Engineer: The target is an adenylate/guanylate cyclase domain-containing protein from Burkholderiales: MDKRSAVVINGKSVSIEWTRSAERALVDRSRPLVVELELYFSCLVKKFVRFHDEPAGRAAVGVGDKLMLCFRSVTSTACTMEVAERLGRQPETELDTAASKQFAPKRVRLNFRGGRWQGEFWM

The starting minibinder is: GRLRVTFTDPDVPEFLRRLVYQMIDLSSDDPPEDQIDFIFPVLREIFAAMGLDLSPLDSVRLEPQQ

Predicted complex (target, then binder):
Amino acid sequence: MDKRSAVVINGKSVSIEWTRSAERALVDRSRPLVVELELYFSCLVKKFVRFHDEPAGRAAVGVGDKLMLCFRSVTSTACTMEVAERLGRQPETELDTAASKQFAPKRVRLNFRGGRWQGEFWM
Amino acid sequence: GRLRVTFTDPDVPEFLRRLVYQMIDLSSDDPPEDQIDFIFPVLREIFAAMGLDLSPLDSVRLEPQQ
Repeated sequence: MDKRSAVVINGKSVSIEWTRSAERALVDRSRPLVVELELYFSCLVKKFVRFHDEPAGRAAVGVGDKLMLCFRSVTSTACTMEVAERLGRQPETELDTAASKQFAPKRVRLNFRGGRWQGEFWM
Repeated sequence: GRLRVTFTDPDVPEFLRRLVYQMIDLSSDDPPEDQIDFIFPVLREIFAAMGLDLSPLDSVRLEPQQ
């Protein structure tokens, strides 16, 4: 049975689920896992999930003792479909208007497999 | 509630059409008024960050469907 919790990001409820293998990996950590959810706006909209051992200045919210979540909306200073599709990233600038602060994921799912973290989110 | 999208200029860049539809789809669970209130400011911010002319945004019409 997967683990479930909920947190508030940008005034909205975010559902988060993780597998039993992810739970075991989280329990073994000495510091909380930081999961960065990025909504990337360029010539197309992309979603990226990144994993960090520490917050490093990110605005993260706690999901229990061993997991933290942060969400960023970003755009590029240049738009190329080839680069956006190939690398999933270009030089990023955070969207920081009041309107962009209304975005939040609705659902997040995490797994740990083959020694690597995996994640996905839905808006 | 759903949004109707109209582009009053037939020569708008294809990426603008795509981006607008993706942003509408991204926010499809939100009320139409809330979608309108964040789509346009975010589009302006994106175009400004890319150094693009903002005038094509004037051709985008988003209207709630009744």

Where do they meet?

Analyst: The binder's first helix lies against target Leu39, Phe41 and Cys43 through Val45, while its second reaches Leu95 through Phe103. All structures and binding outcomes here are computational estimates, not measurements.

Engineer: Each round mutates the binder's best design so far, the parent. What about phenylalanine 38 to leucine?

Analyst: Predicted affinity is essentially unchanged, so the parent stays. Either side chain rests on target Ala99 and Phe103, suggesting this second-helix position needs no aromatic ring.

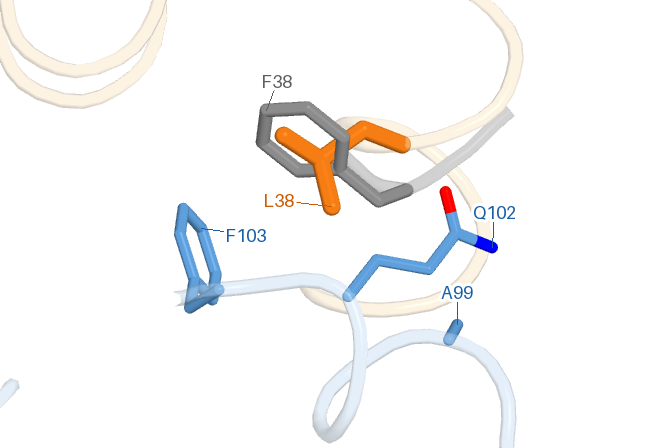
Phenylalanine 38 (gray) to leucine (orange), with target Ala99, Gln102 and Phe103 in blue. Each close-up shows one of several predicted models, with close polar atoms joined by dashes; the text goes by what most predictions agree on, which may be fewer bonds.

Engineer: Phenylalanine 15 to methionine, leucine 26 to isoleucine, phenylalanine 38 to isoleucine and glutamate 45 to lysine?

Analyst: The set is computed to be unfavorable and is dropped. Contacts on both helices are at stake, including Glu45's hydrogen bonds to target Asp96 and Thr97, but no reliable pose emerges to show which mutation matters.

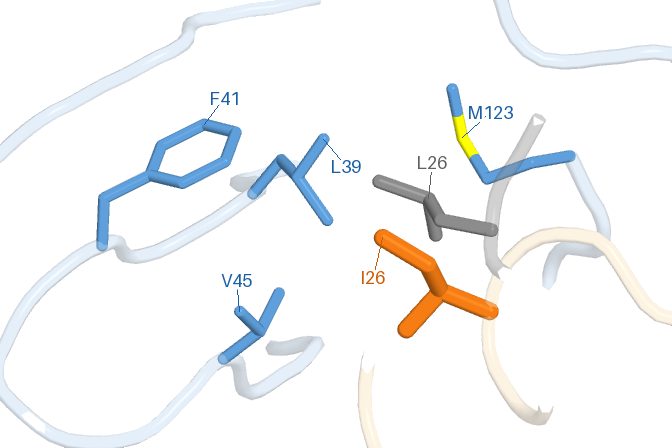
Leucine 26 to isoleucine, with target Leu39, Phe41, Val45 and Met123.

Engineer: Aspartate 30 to histidine?

Analyst: Predicted affinity is much higher, making this the parent. The loop aspartate only grazed target Lys12 and Lys106. Histidine packs against Lys12 and Gln102, hydrogen bonding to the former and to the latter's backbone. Binder Met23, Leu26 and Ser27 also reach target Phe103, so the polar ring may help seat the first helix.

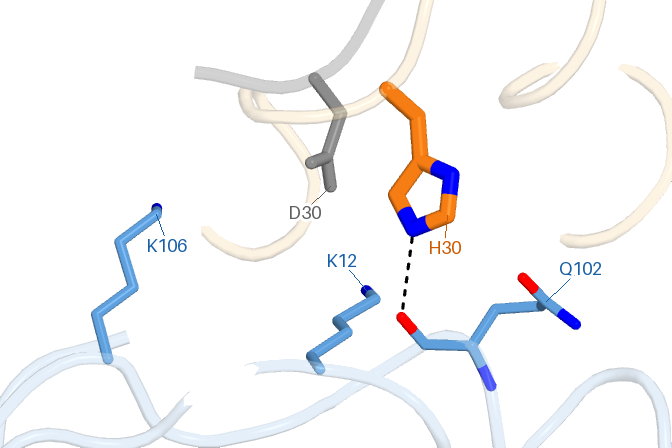
Aspartate 30 to histidine, with target Lys12, Gln102 and Lys106.

Engineer: Valine 42 to threonine?

Analyst: That is computed to be strongly unfavorable, and valine stays. It sits against target Ala99, Ser100 and Phe103, whereas threonine just brushes Ala99. Binder His30 also loses its bond to Gln102. The shapes are similar, so the hydroxyl probably suits this greasy patch poorly.

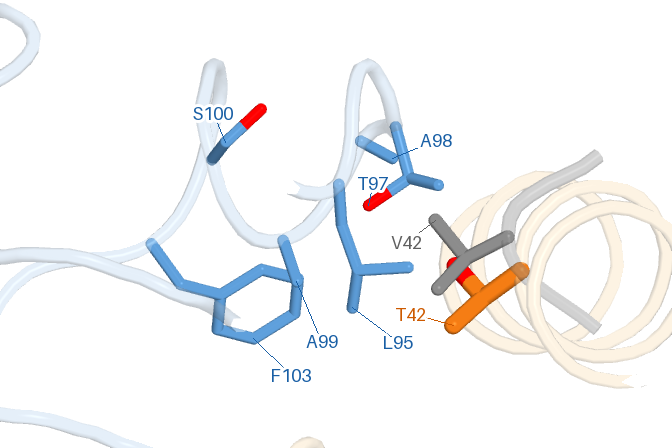
Valine 42 to threonine, with target Ala99, Ser100 and Phe103.

Engineer: Valine 12 to threonine, serine 28 to lysine, phenylalanine 40 to lysine and methionine 50 to arginine?

Analyst: Predicted affinity is lower, so none is kept. Of these, only Arg50 steadily touches the target, trading methionine's packing on Ser42 and Cys79 for a Ser42 backbone hydrogen bond and contact with Ser76. Binder Asp29 loses its salt bridge to Lys12, but the cause isn't isolated.

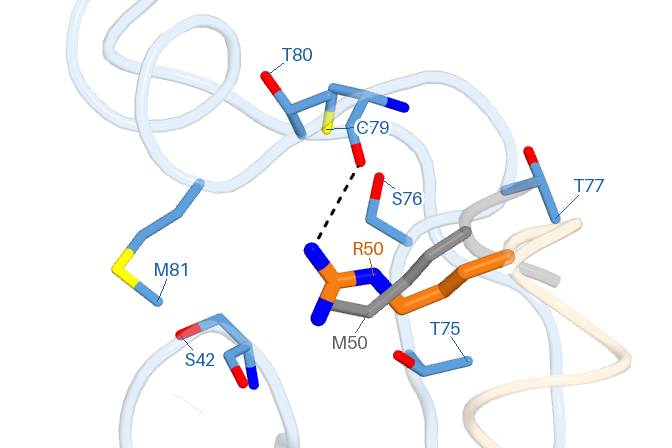
Methionine 50 to arginine, with target Ser42, Ser76 and Cys79.

Engineer: Phenylalanine 15 to methionine alone?

Analyst: Predicted affinity holds level, and the parent stands. Both residues cover target Cys43 and Cys79 from the first helix, so a flexible hydrophobic chain seems sufficient.

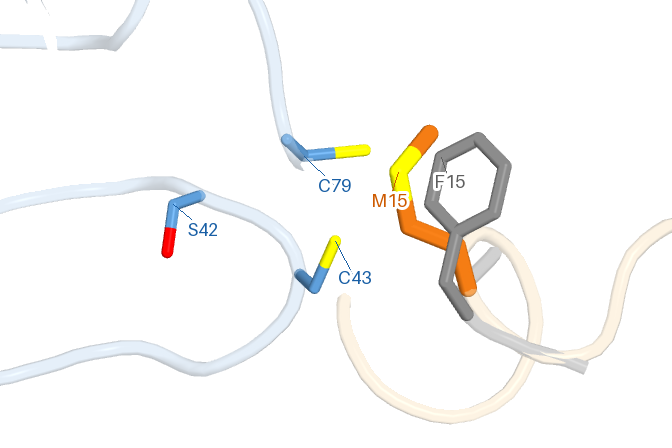
Phenylalanine 15 to methionine, with target Cys43 and Cys79.

Engineer: Aspartate 11 to asparagine, phenylalanine 38 to isoleucine, valine 42 to threonine and glutamate 45 to lysine?

Analyst: These are computed to be unfavorable and are discarded. Ile38 and Thr42 both leave target Ala99, Lys45 loses the Thr97 hydrogen bond, and position 11 remains out of contact. Thr42 is a suspect, given its effect alone.

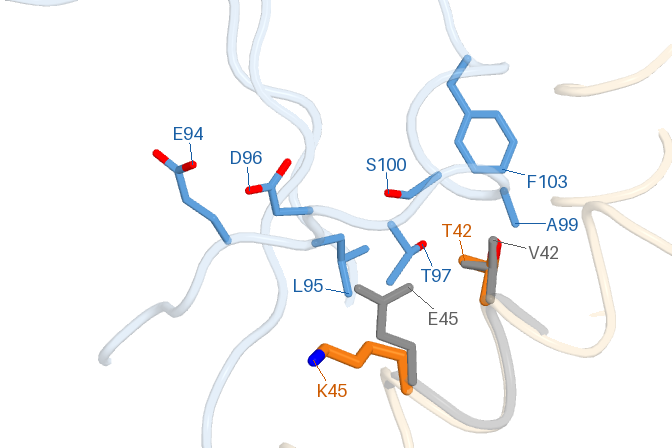
Valine 42 to threonine and glutamate 45 to lysine, with target Leu95, Thr97, Ala99 and Phe103.

Engineer: Phenylalanine 15 to histidine, leucine 19 to phenylalanine, leucine 26 to proline and alanine 49 to valine?

Analyst: Predicted affinity is far lower, and the parent remains. No dependable pose forms. Leu26 nestles among target Leu39, Val45, Phe103 and Met123, and proline could distort the helix there, though the other mutations may contribute.

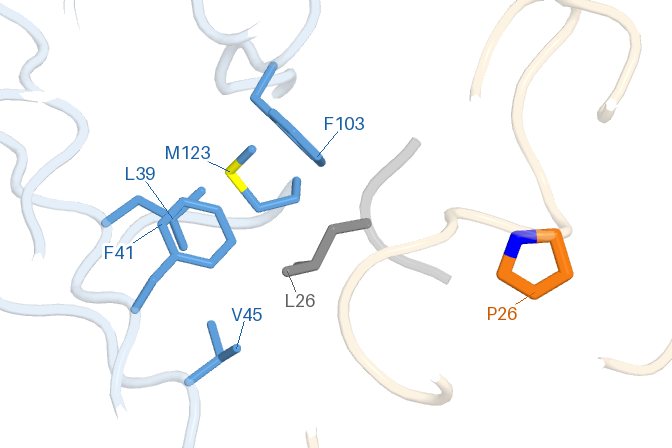
Leucine 26 to proline, overlaid on the parent's pose, with target Leu39, Val45, Phe103 and Met123.

Engineer: Arginine 18 to alanine, glutamine 22 to phenylalanine, methionine 23 to leucine and phenylalanine 38 to lysine?

Analyst: This combination is computed to be very unfavorable and is set aside. Its placement is uncertain, but phenylalanine cannot reproduce Gln22's hydrogen bond to the target's Val45 backbone, and Lys38 would bring charge to the hydrophobic Ala99 and Phe103.

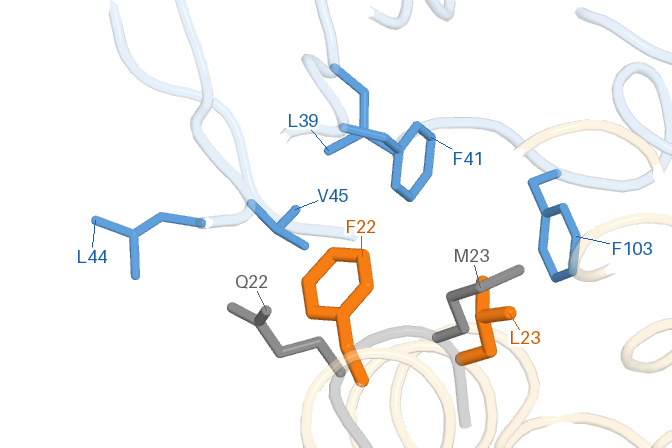
Glutamine 22 to phenylalanine and methionine 23 to leucine, with target Phe41, Val45 and Phe103.

Engineer: Leucine 26 to isoleucine alone?

Analyst: Predicted affinity is higher, giving a new parent. Isoleucine keeps target Leu39, Phe103 and Met123 while shifting from Val45 toward Phe41. Its earlier branch may fit this hydrophobic cluster better. The same mutation appeared in round two, so a group's result can hide a useful member.

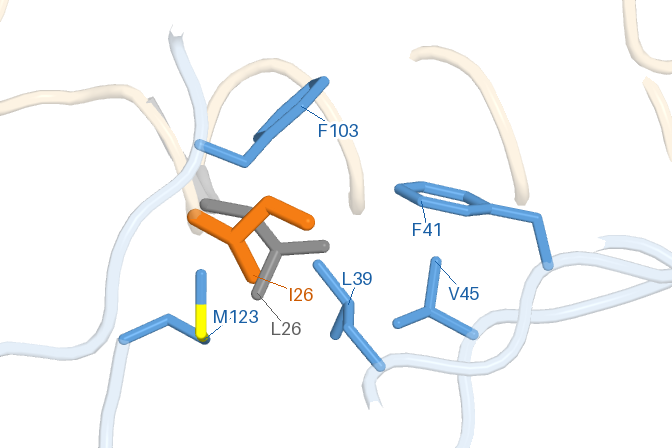
Leucine 26 to isoleucine, with target Leu39, Phe41, Val45, Phe103 and Met123.

Engineer: Leucine 19 to valine, serine 28 to tyrosine, phenylalanine 38 to tryptophan and glutamate 45 to asparagine?

Analyst: Predicted affinity is much lower, so nothing carries forward. Val19 adds contact with target Cys43, and Tyr28 finds no steady partner. Trp38 leaves Ala99 and Gln102 for Phe41, Asn45 loses the Thr97 bond, and binder Ile26 slips off Phe41 and Phe103. The larger ring may crowd the interface, though it isn't tested alone.

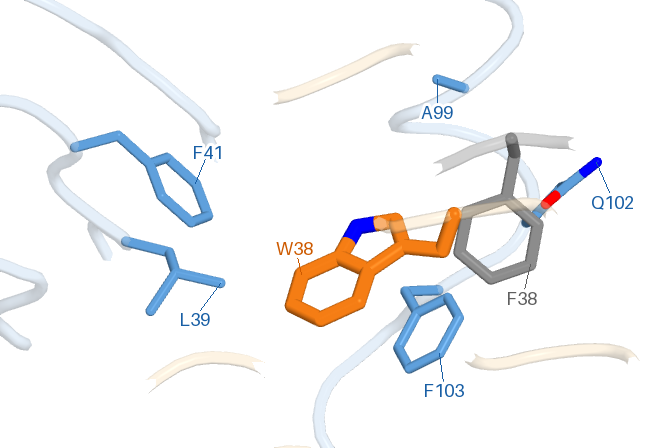
Phenylalanine 38 to tryptophan, with target Phe41, Ala99, Gln102 and Phe103.

Engineer: Phenylalanine 15 to alanine, serine 27 to proline, aspartate 29 to glutamine and glutamate 45 to arginine?

Analyst: They are computed to be highly unfavorable, leaving the parent in place. With no trustworthy pose, I can only suggest causes: less cover for target Cys43, a proline in the first helix, no salt bridge to Lys12, or a reversed charge beside Thr97.

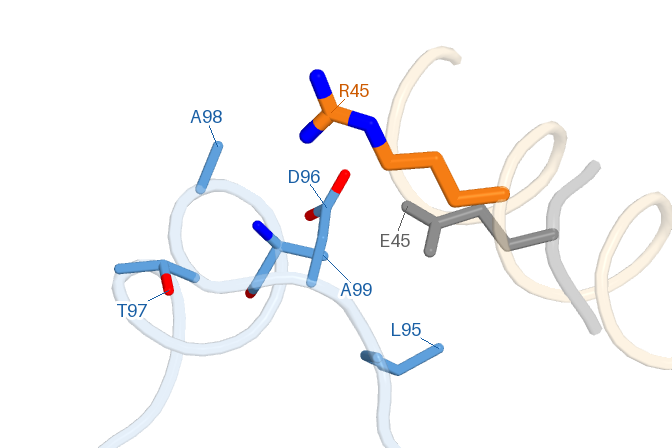
Glutamate 45 to arginine, with target Leu95, Asp96 and Thr97.

Engineer: Valine 42 to threonine on this parent?

Analyst: Again predicted affinity is far lower, and valine is retained. This time the binder has no convincing placement, reinforcing the inference that target Ala99 and Phe103 prefer a nonpolar neighbor.

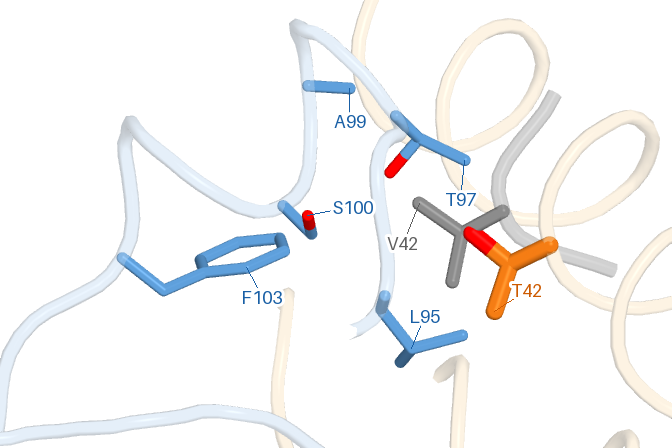
Valine 42 to threonine, with target Ala99, Ser100 and Phe103.

Engineer: And phenylalanine 15 to methionine on this parent?

Analyst: It is computed to be roughly neutral and isn't adopted. Methionine keeps target Cys43 and adds Cys79, so extra contact need not raise predicted affinity.

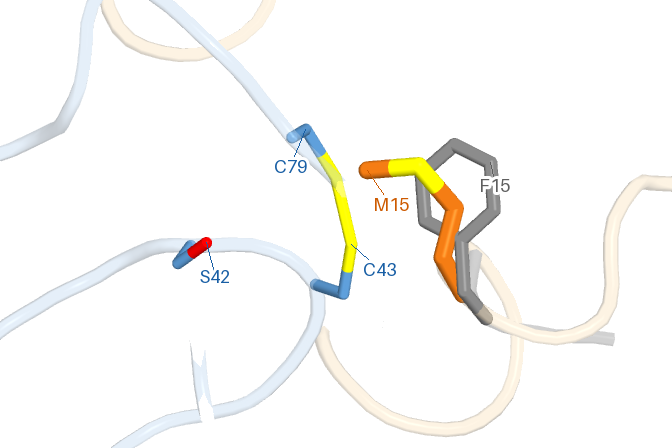
Phenylalanine 15 to methionine, with target Ser42, Cys43 and Cys79.

Engineer: Phenylalanine 15 to methionine, arginine 18 to aspartate, methionine 50 to lysine and glutamine 65 to glutamate?

Analyst: Together they are computed to be favorable, and this becomes the parent. Asp18 packs against target Leu44, which arginine only skimmed. Lys50 keeps Ser42 and gives up Thr77 and Cys79 for a hydrogen bond to Ser76. Met15 stays on Cys43, and Glu65 makes no steady contact. Since Met15 alone is neutral, positions 18 and 50 are plausible contributors, neither proven.

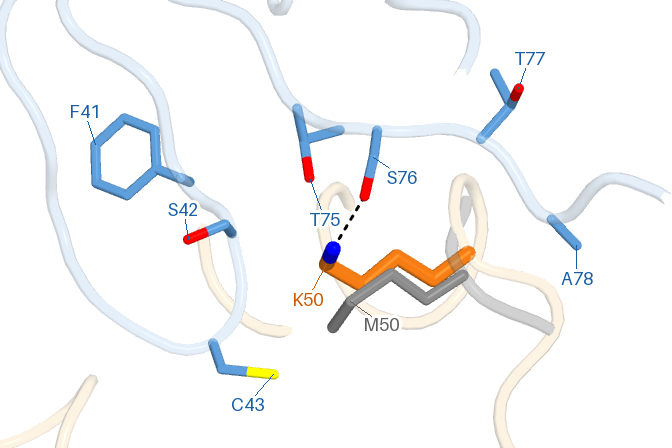
Methionine 50 to lysine, with target Ser42, Ser76 and Thr77.

Engineer: Phenylalanine 38 to tyrosine, alanine 49 to aspartate, lysine 50 to glutamate and glycine 51 to proline?

Analyst: Predicted affinity is much lower, and the parent is kept. No credible pose results. Glutamate cannot donate lysine's hydrogen bond to target Ser76, and changes around Ala49 might disturb its backbone pairing with target Ala78. Tyr38 also adds polarity near Phe103.

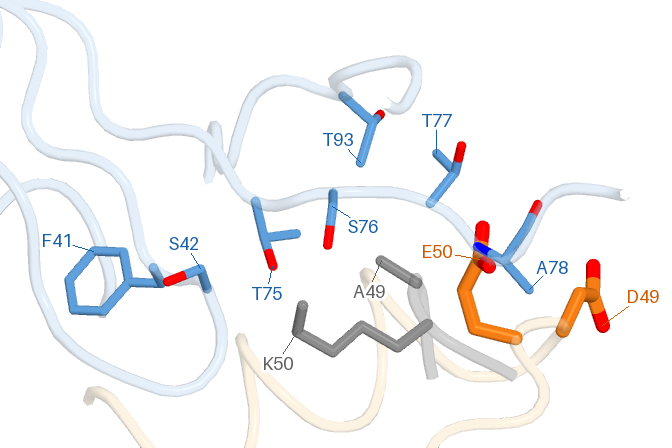
Lysine 50 to glutamate and alanine 49 to aspartate, overlaid on the parent's pose, with target Ser42, Ser76 and Ala78.

Engineer: Which design is best overall?

Analyst: The one from round fifteen: GRLRVTFTDPDVPEMLRDLVYQMIDISSDHPPEDQIDFIFPVLREIFAAKGLDLSPLDSVRLEPEQ

It carries Met15, Asp18, Ile26, His30, Lys50 and Glu65. Its modelled interface is confident, and its predicted affinity is far higher than the starting design's.

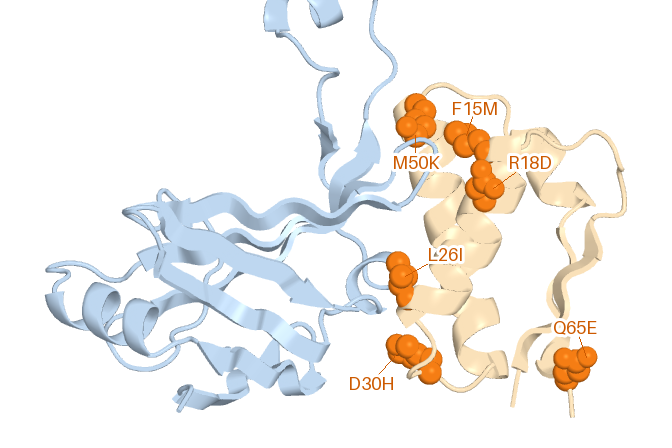
The final complex, with the target pale blue, the binder pale orange and mutated side chains as orange spheres.

Engineer: What does this target want from a binder?

Analyst: The predictions favor a hydrophobic center with polar anchors around it. Binder Ile26 and Val42 suit the surface around target Phe41, Ala99 and Phe103, while His30 engages Lys12 and Gln102. Single mutations support those choices. Position 15 accepts phenylalanine or methionine, and 38 accepted leucine in the starting design.

Less directly, they favor keeping binder Gln22, Asp29, Glu45 and Lys50 for polar contacts with target Val45's backbone, Lys12, Thr97 and Ser76, respectively. Above all, they argue against threonine at 42. Helix prolines, tryptophan or lysine at 38, and positive charge at 45 also look risky, though each appears only alongside other mutations.